Nanobody variants against a Halogranum CARDB protein

Target, the CARDB protein from Halogranum: MTAEVKVSEFDYGESDDGKLRVTATVRNETDEPTTVTLIANVTAGKGEKKQELDRSERFEIDDGSSADASFTFDVPYTRFERNGSLDLEVHSERQ

Starting nanobody, numbered sequentially along its chain: QVQLVESGGGLVQPGGSLRLSCAASGFTISDYNMIWVRQAPGKGPEWIAYISYDGVKVRDDSTKGRFTISRDNAKNTLYLQMTSLKPEDTALYYCARPGPVLLRLDYRGPGTQVTVSS

Backbone model:
């Protein structure tokens, strides 16, 4: 079974302050309103200098609907843009 | 002229591993963002992993870190390393060059079937 609440779109870029900004859209394909926690896990840099950061947001999405989230990470965008990684996790709580 | 040809799929038991390959021709793979997508029967397409031309990797971690995208620029080839496979991973897997909208693909390959069954 594939997940019924999932990230349907994402983007990333440089904020006005030169930091990493991540946006994501979460779609609820279930038949009932669902409380969602979206977690964005970021790595930037290599080896012992690697930074690992996470941000999360909790929101409710009506059935068949989507919600957008935006995170700014305290890491220079230039450090991320070369070989950085972004993991997007969705956790749902029905009822 | 642009072609993407996937390989490495097959029948595998739960808990198994596969490495999918996507050989690209007609363009230089490292000049573009690339994506792996899967589609199970009767379902819509689902993005799995993405790598930017700059080498930034983005993953839908609903797969719990089991799937990892990579590329070999010298071979002009994209990879998806799959581990701890489950029956729900059964799908057609294809690589693609996405457009401005993630699942509105400029080019895609025909795909390689992955079937996870005990």
């Amino acid at each position: 079974m594939t997940a019924e609440v999932k990230v349907s779109e994402f983007d990333y870029g440089e904020s006005d302050d030169g930091k990493l900004r991540v946006t994501a859209t979460v779609r609820n394909e279930t038949d009932e309103p669902t409380t969602v926690t979206l977690i964005a896990n970021v790595t930037a840099g290599k080896g012992e200098k690697k930074q690992e950061l996470d941000r999360s947001e909790r929101f409710e999405i009506d059935d068949g609907s989507s919600a957008d989230a935006s995170f700014t990470f305290d890491v220079p965008y230039t450090r991320f843009e070369r070989n950085g990684s972004l993991d997007l996790e969705v956790h749902s709580e029905r009822q | 002229q642009v072609q993407l040809v996937e390989s490495g799929g097959g029948l595998v038991q739960p808990g198994g591993s596969l490495r999918l390959s996507c050989a690209a021709s007609g363009f230089t793979i490292s000049d573009y963002n690339m994506i792996w997508v899967r589609q199970a029967p009767g379902k819509g397409p689902e993005w799995i992993a993405y790598i930017s031309y700059d080498g930034v990797k983005v993953r839908d971690d609903s797969t719990k870190g089991r799937f990892t995208i990579s590329r070999d620029n010298a071979k002009n080839t994209l990879y998806l390393q799959m581990t701890s496979l489950k029956p729900e991973d059964t799908a057609l897997y294809y690589c693609a060059r996405p457009g401005p909208v993630l699942l509105r693909l400029d080019y895609r390959g025909p795909g390689t079937q992955v079937t996870v069954s005990s």

All structures and outcomes here are computational predictions, and none has been tested by experiment.

Trial 1. The edit is Val56 to Thr in the binder's CDR2, and the modelled interface deteriorates sharply. In the starting design, which is the first baseline, Val56 rests against target Tyr12, Phe80 and Glu81; the variant cannot be placed reliably. Threonine is close to valine in shape but has a hydroxyl in place of a methyl, which suggests that this largely aromatic patch disfavors a polar group.

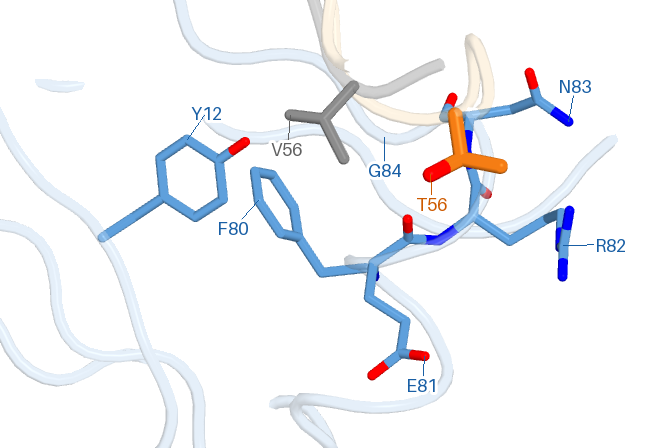
Val56 to Thr, laid onto the baseline pose, with the old side chain in gray, the new one in orange, and target residues including Tyr12, Phe80 and Glu81 in blue. Here and below, any dashes link polar atoms that lie close in one sampled model; only those that persist from model to model count as bonds in the text.

Trial 2. Binder Val58 to Trp, also in CDR2, makes the modelled interface deteriorate greatly. Valine sits against target Phe10 and Leu86, whereas the tryptophan variant has no dependable pose. Both side chains are hydrophobic, so the likely difficulty is the bulk of the indole ring.

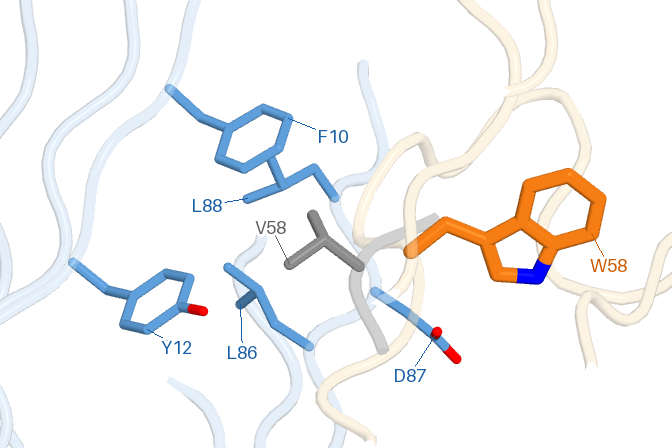
Val58 to Trp, overlaid on the baseline pose near target Phe10, Tyr12 and Leu86.

Trial 3. The binder takes Val56 to Tyr together with Leu103 to His in CDR3. The modelled interface deteriorates severely, leaving no trustworthy placement. Val56 lies against target Tyr12, Phe80 and Glu81, while Leu103 only grazes target Glu9. Crowding by tyrosine is therefore the more plausible cause, though the paired edits cannot be separated.

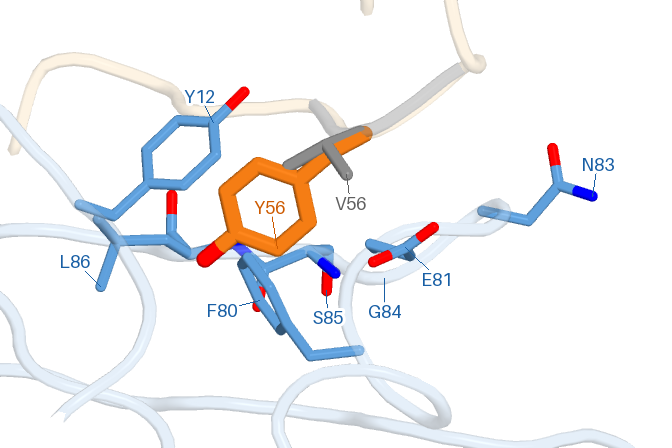
Val56 to Tyr, laid onto the baseline pose beside target Tyr12, Phe80 and Glu81.

Trial 4. With Asp54 to Ser in the binder's CDR2, the modelled interface improves. Aspartate holds a negative charge close to target Glu81, which is also negative. Serine is neutral and forms a hydrogen bond to the backbone of that glutamate, so the edit probably trades a repulsion for a favorable contact. Ser54 joins the baseline.

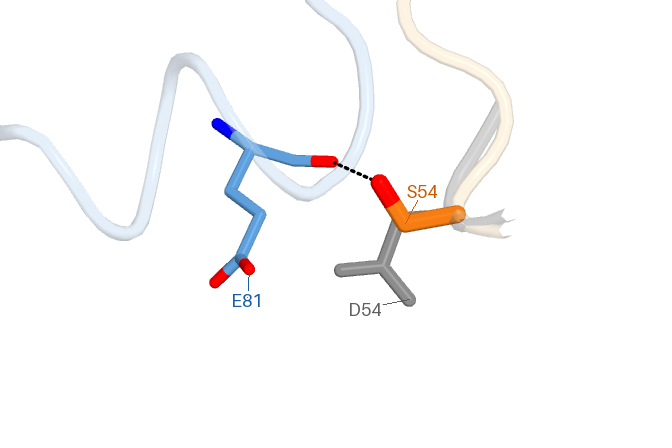
Asp54 to Ser, shown with target Glu81.

Trial 5. Binder Tyr53 to Gly and Arg59 to Leu come together in CDR2, and the modelled interface deteriorates by a wide margin. Position 53 loses its faint touch on target Glu81. Leu59 keeps the backbone hydrogen bonds to target Leu86 and Leu88, but gives up arginine's packing and salt bridge with target Asp87. Binder Lys57 also loses its backbone hydrogen bond to target Gly84. New contacts from binder Tyr50, Ser54 and Val56 to target Tyr12, Glu81 and Gly84, respectively, do not compensate. The missing charge pair is a likely cause, although glycine may also loosen the loop.

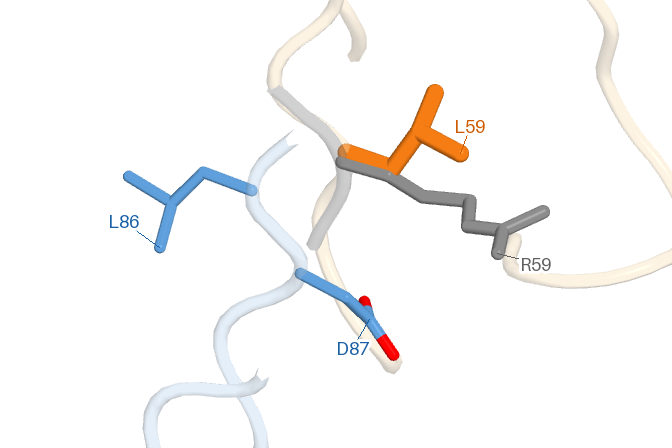
Arg59 to Leu, shown with target Leu86 and Asp87.

Trial 6. Pairing binder Val58 to Trp with Pro100 to Arg in CDR3 brings a large deterioration in the modelled interface. In the baseline, Val58 meets target Phe10 and Leu86, and Pro100 just brushes target Glu9. The variant has no reliable pose. Trp58 alone has that effect in trial 2, so little can be learned about Arg100.

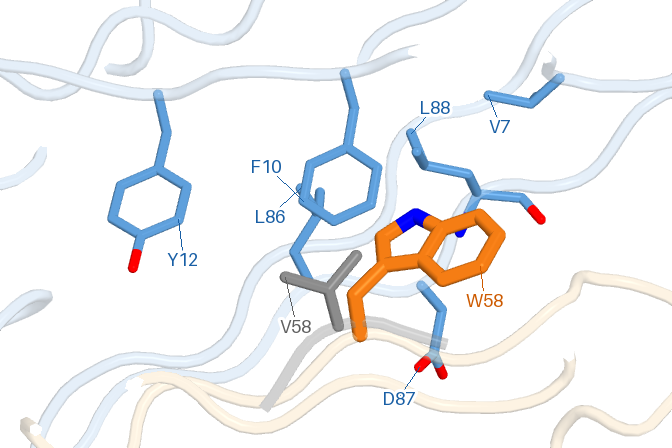
Val58 to Trp, superimposed on the baseline pose among target Phe10, Tyr12, Leu86 and Leu88.

Trial 7. The edits are binder Val56 to Tyr and Arg59 to Glu. The modelled interface deteriorates steeply, and the binder's position becomes uncertain. Tyrosine may overfill valine's place against target Tyr12, Phe80 and Glu81, while glutamate would face target Asp87 with a like charge where arginine forms a salt bridge. Either or both could be responsible.

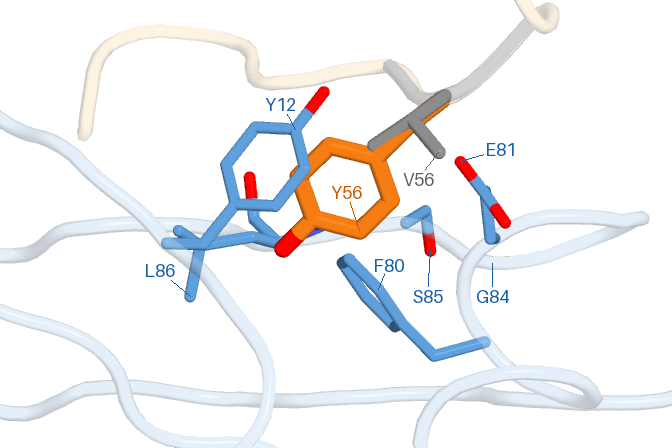
Val56 to Tyr, overlaid on the baseline pose near target Tyr12, Phe80 and Glu81.

Trial 8. Binder Tyr53 to Thr improves the modelled interface. The tyrosine makes only marginal contact with target Glu81, and threonine has no persistent contact with the target, so the contacts do not explain the gain. Thr53 is carried forward with Ser54 in the baseline.

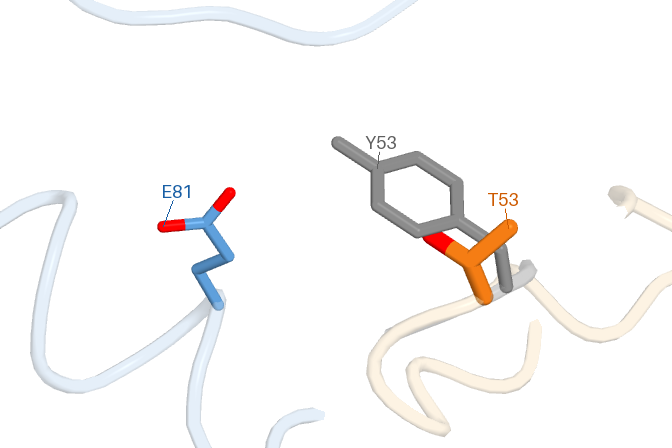
Tyr53 to Thr, shown with target Glu81.

Trial 9. After binder Val58 to Arg, the modelled interface deteriorates drastically. In the current baseline, valine nestles among target Phe10, Tyr12 and Leu86; with arginine, no convincing pose emerges. A long, charged side chain is probably costly to bury among these rings and aliphatic groups.

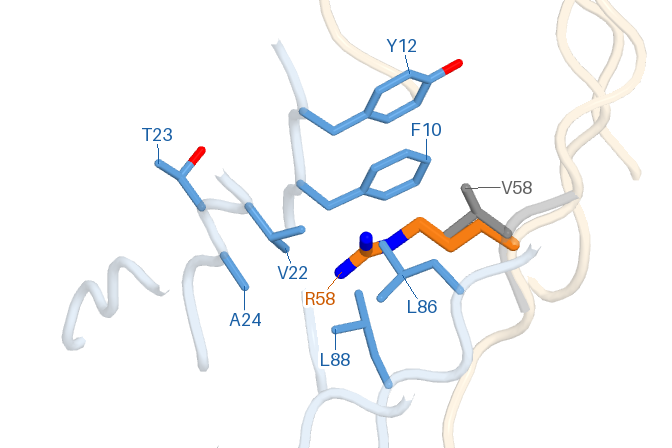
Val58 to Arg, laid onto the baseline pose with target Phe10, Tyr12, Leu86 and Leu88.

Trial 10. The binder's CDR3 takes Leu102 to Ser and Leu103 to His, and the modelled interface deteriorates. Leu102 lies against target Glu9 and Phe10 and makes a backbone hydrogen bond to Glu9, whereas serine scarcely reaches either. His103 gains packing and a hydrogen bond with Glu9 where leucine has no steady contact, and binder Tyr50 gains contact with target Tyr12. The loss at position 102 seems to outweigh these additions, though neither edit is tested alone.

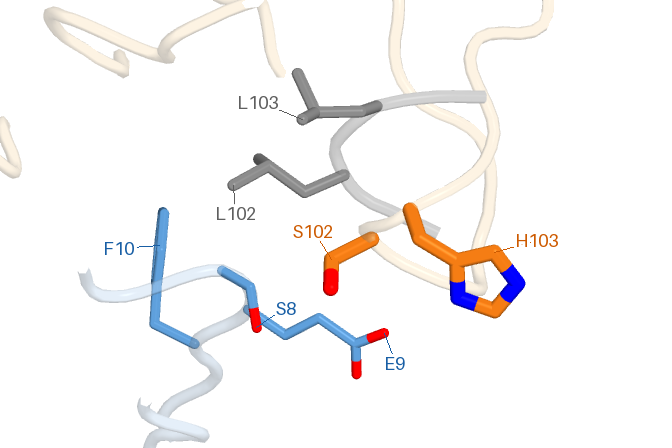
Leu102 to Ser and Leu103 to His, shown with target Ser8, Glu9 and Phe10.

Trial 11. Binder Arg59 to Leu is now made alone, and the modelled interface deteriorates greatly. Unlike the variant in trial 5, this one cannot be placed with confidence. Leucine can still offer a backbone to target Leu86 and Leu88, but it cannot form a salt bridge with target Asp87. The isolated edit shows that the arginine side chain matters, probably through that charge pair.

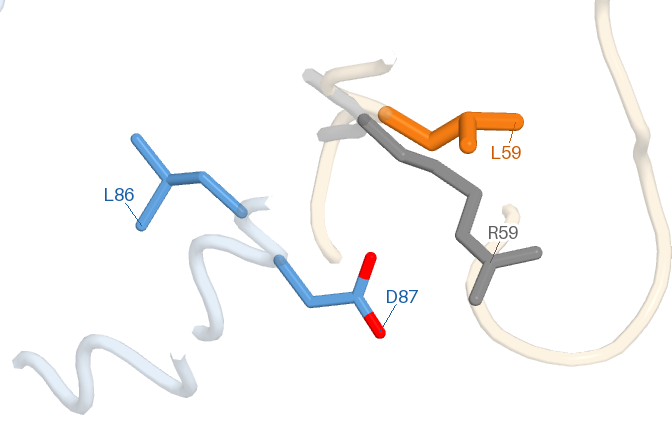
Arg59 to Leu, superimposed on the baseline pose beside target Leu86 and Asp87.

Trial 12. Binder Tyr50 to Trp, in CDR2, accompanies Val58 to Trp. The result is a severe deterioration of the modelled interface, with no settled pose. Both original residues touch target Phe10, so enlarging them may crowd the same spot. Trp58 is already disruptive alone, which leaves the effect of Trp50 unresolved.

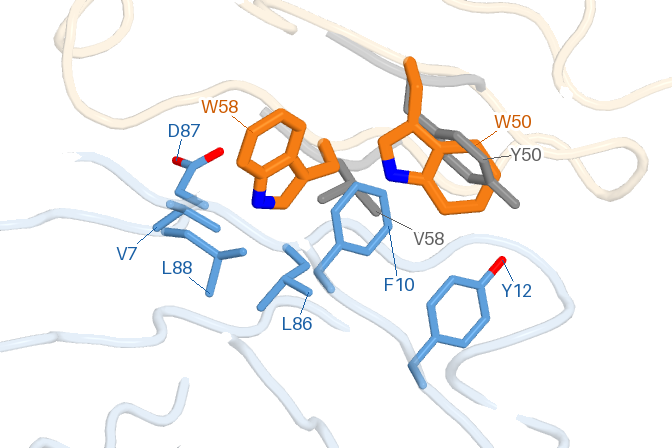
Tyr50 to Trp and Val58 to Trp, laid onto the baseline pose near target Phe10, Tyr12 and Leu86.

Trial 13. With binder Tyr50 to Arg and Arg59 to Ile, the modelled interface deteriorates sharply, and no reliable arrangement is found. The first edit puts a charge where an aromatic ring meets target Phe10, and the second removes the charge that pairs with target Asp87. Each looks chemically mismatched, but their shares of the loss are unknown.

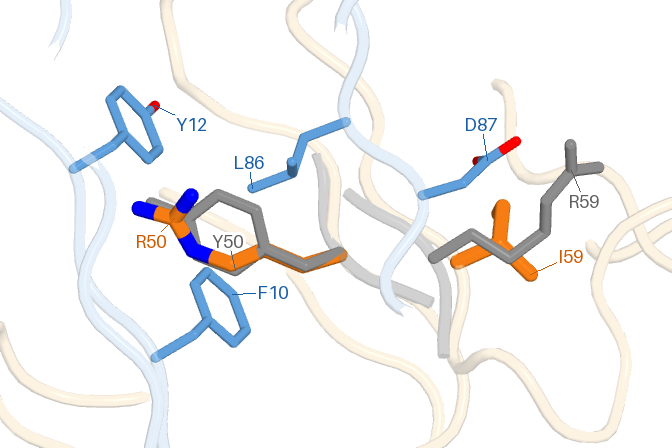
Tyr50 to Arg and Arg59 to Ile, overlaid on the baseline pose with target Phe10, Tyr12, Leu86 and Asp87.

Trial 14. Binder Arg59 to Tyr causes the modelled interface to deteriorate heavily. Arginine's contacts along target Leu86, Asp87 and Leu88 give way to an uncertain pose. Tyrosine is large and can donate a hydrogen bond, but it is neutral. Read alongside trial 11, this suggests that neither bulk nor polarity replaces a positive charge near Asp87.

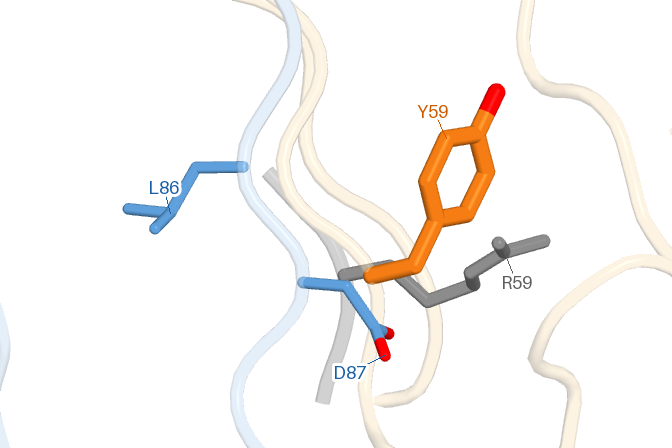
Arg59 to Tyr, shown with target Leu86 and Asp87.

Trial 15. The edits are binder Tyr50 to Phe and Leu102 to Ile, and the modelled interface improves. Phe50, lacking the hydroxyl, keeps its contact with target Phe10 and adds target Tyr12. Ile102 also stays on Phe10, but exchanges the packing and backbone hydrogen bond with target Glu9 for contact with target Asp11. Binder Leu103 now settles against target Ser8, Glu9 and Phe10. Broader packing along this strand may explain the gain, which cannot be assigned to either edit alone. Both enter the baseline.

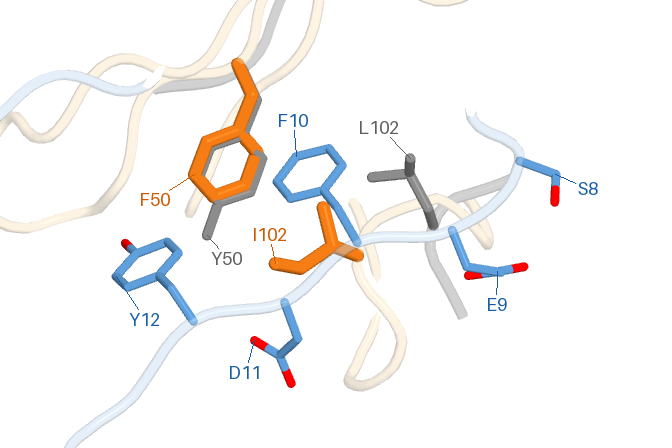
Tyr50 to Phe and Leu102 to Ile, shown with target Ser8 through Tyr12.

Trial 16. Combining binder Phe50 to Trp with Val58 to Ile makes the modelled interface deteriorate. Position 50 still meets target Phe10 and Tyr12, and position 58 still meets those residues and target Leu86. The unchanged partners do not explain the decline, though both side chains are larger and may fit less comfortably in their shared space.

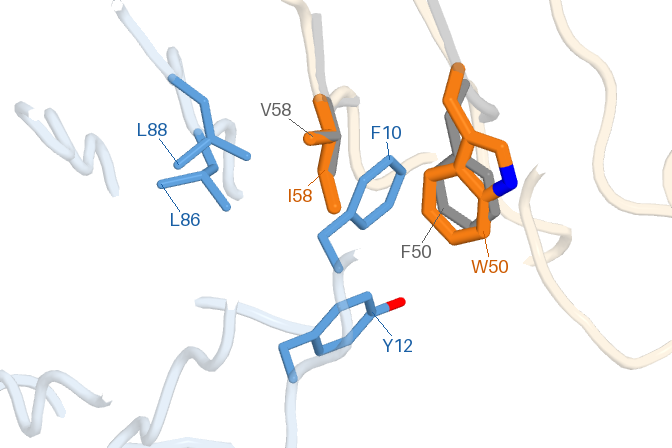
Phe50 to Trp and Val58 to Ile, shown with target Phe10, Tyr12, Leu86 and Leu88.

Trial 17. The binder takes Val58 to Lys, and the modelled interface deteriorates severely. Valine's seat among target Phe10, Tyr12 and Leu86 gives way to a complex with no dependable pose. As with arginine, the likely problem is added length and charge at a compact hydrophobic site.

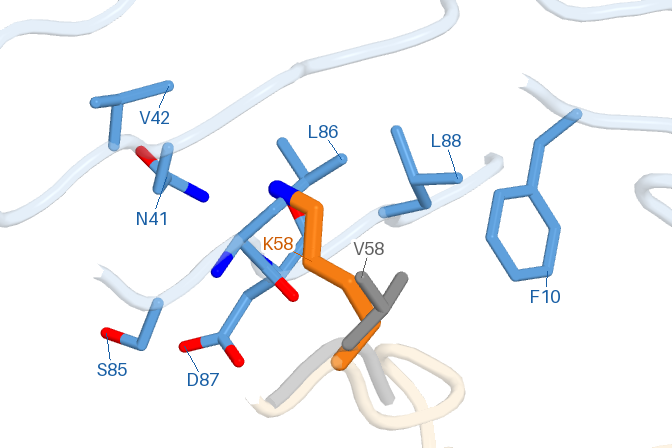
Val58 to Lys, laid onto the baseline pose near target Phe10, Leu86, Asp87 and Leu88.

The best design overall is the baseline set in trial 15, carrying Tyr50 to Phe, Tyr53 to Thr, Asp54 to Ser and Leu102 to Ile. Its modelled interface improves greatly on the start and is predicted with confidence.

Final sequence: QVQLVESGGGLVQPGGSLRLSCAASGFTISDYNMIWVRQAPGKGPEWIAFISTSGVKVRDDSTKGRFTISRDNAKNTLYLQMTSLKPEDTALYYCARPGPVILRLDYRGPGTQVTVSS

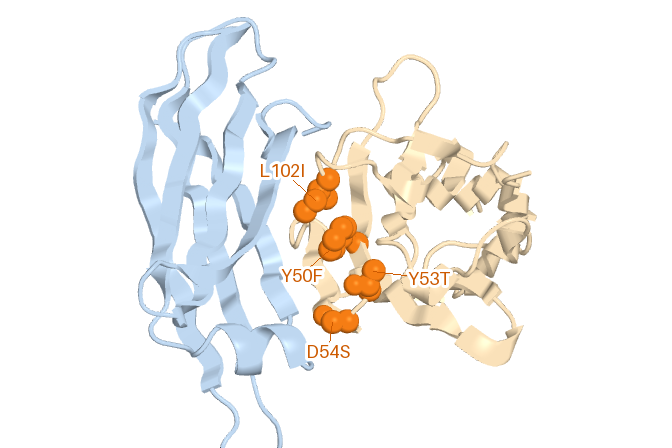
The whole final complex, with the target in pale blue, the binder in pale orange, and side chains that differ from the start as orange spheres.

The predictions favor a binder that pairs its backbone with a target strand and covers the hydrophobic surface beside it. Binder Lys57, Arg59 and Asp61 make backbone hydrogen bonds along target Gly84, Leu86 and Leu88. In the binder's framework, Trp47 covers target Val7, Phe10 and Leu88 and bonds to the Val7 backbone, Pro45 makes a backbone hydrogen bond to target Lys6, and Lys64 forms a salt bridge with target Glu89. Of these binder positions, only 59 is varied, and there the predictions favor arginine opposite target Asp87.

On the hydrophobic surface around target Phe10, Tyr12, Phe80 and Leu86, they favor small nonpolar valines at binder positions 56 and 58, along with Phe50 and Ile102 as a pair and Leu103 lying alongside. Near target Glu81, they prefer a small, neutral hydrogen-bonding residue, serine, at binder position 54. Threonine is preferred to tyrosine at 53 for reasons that remain unclear. The choices to avoid in the binder, by these predictions, are polarity or bulk at 56, charge or bulk at 58, an acid at 54, loss of arginine at 59 and, less certainly, a small polar residue at 102.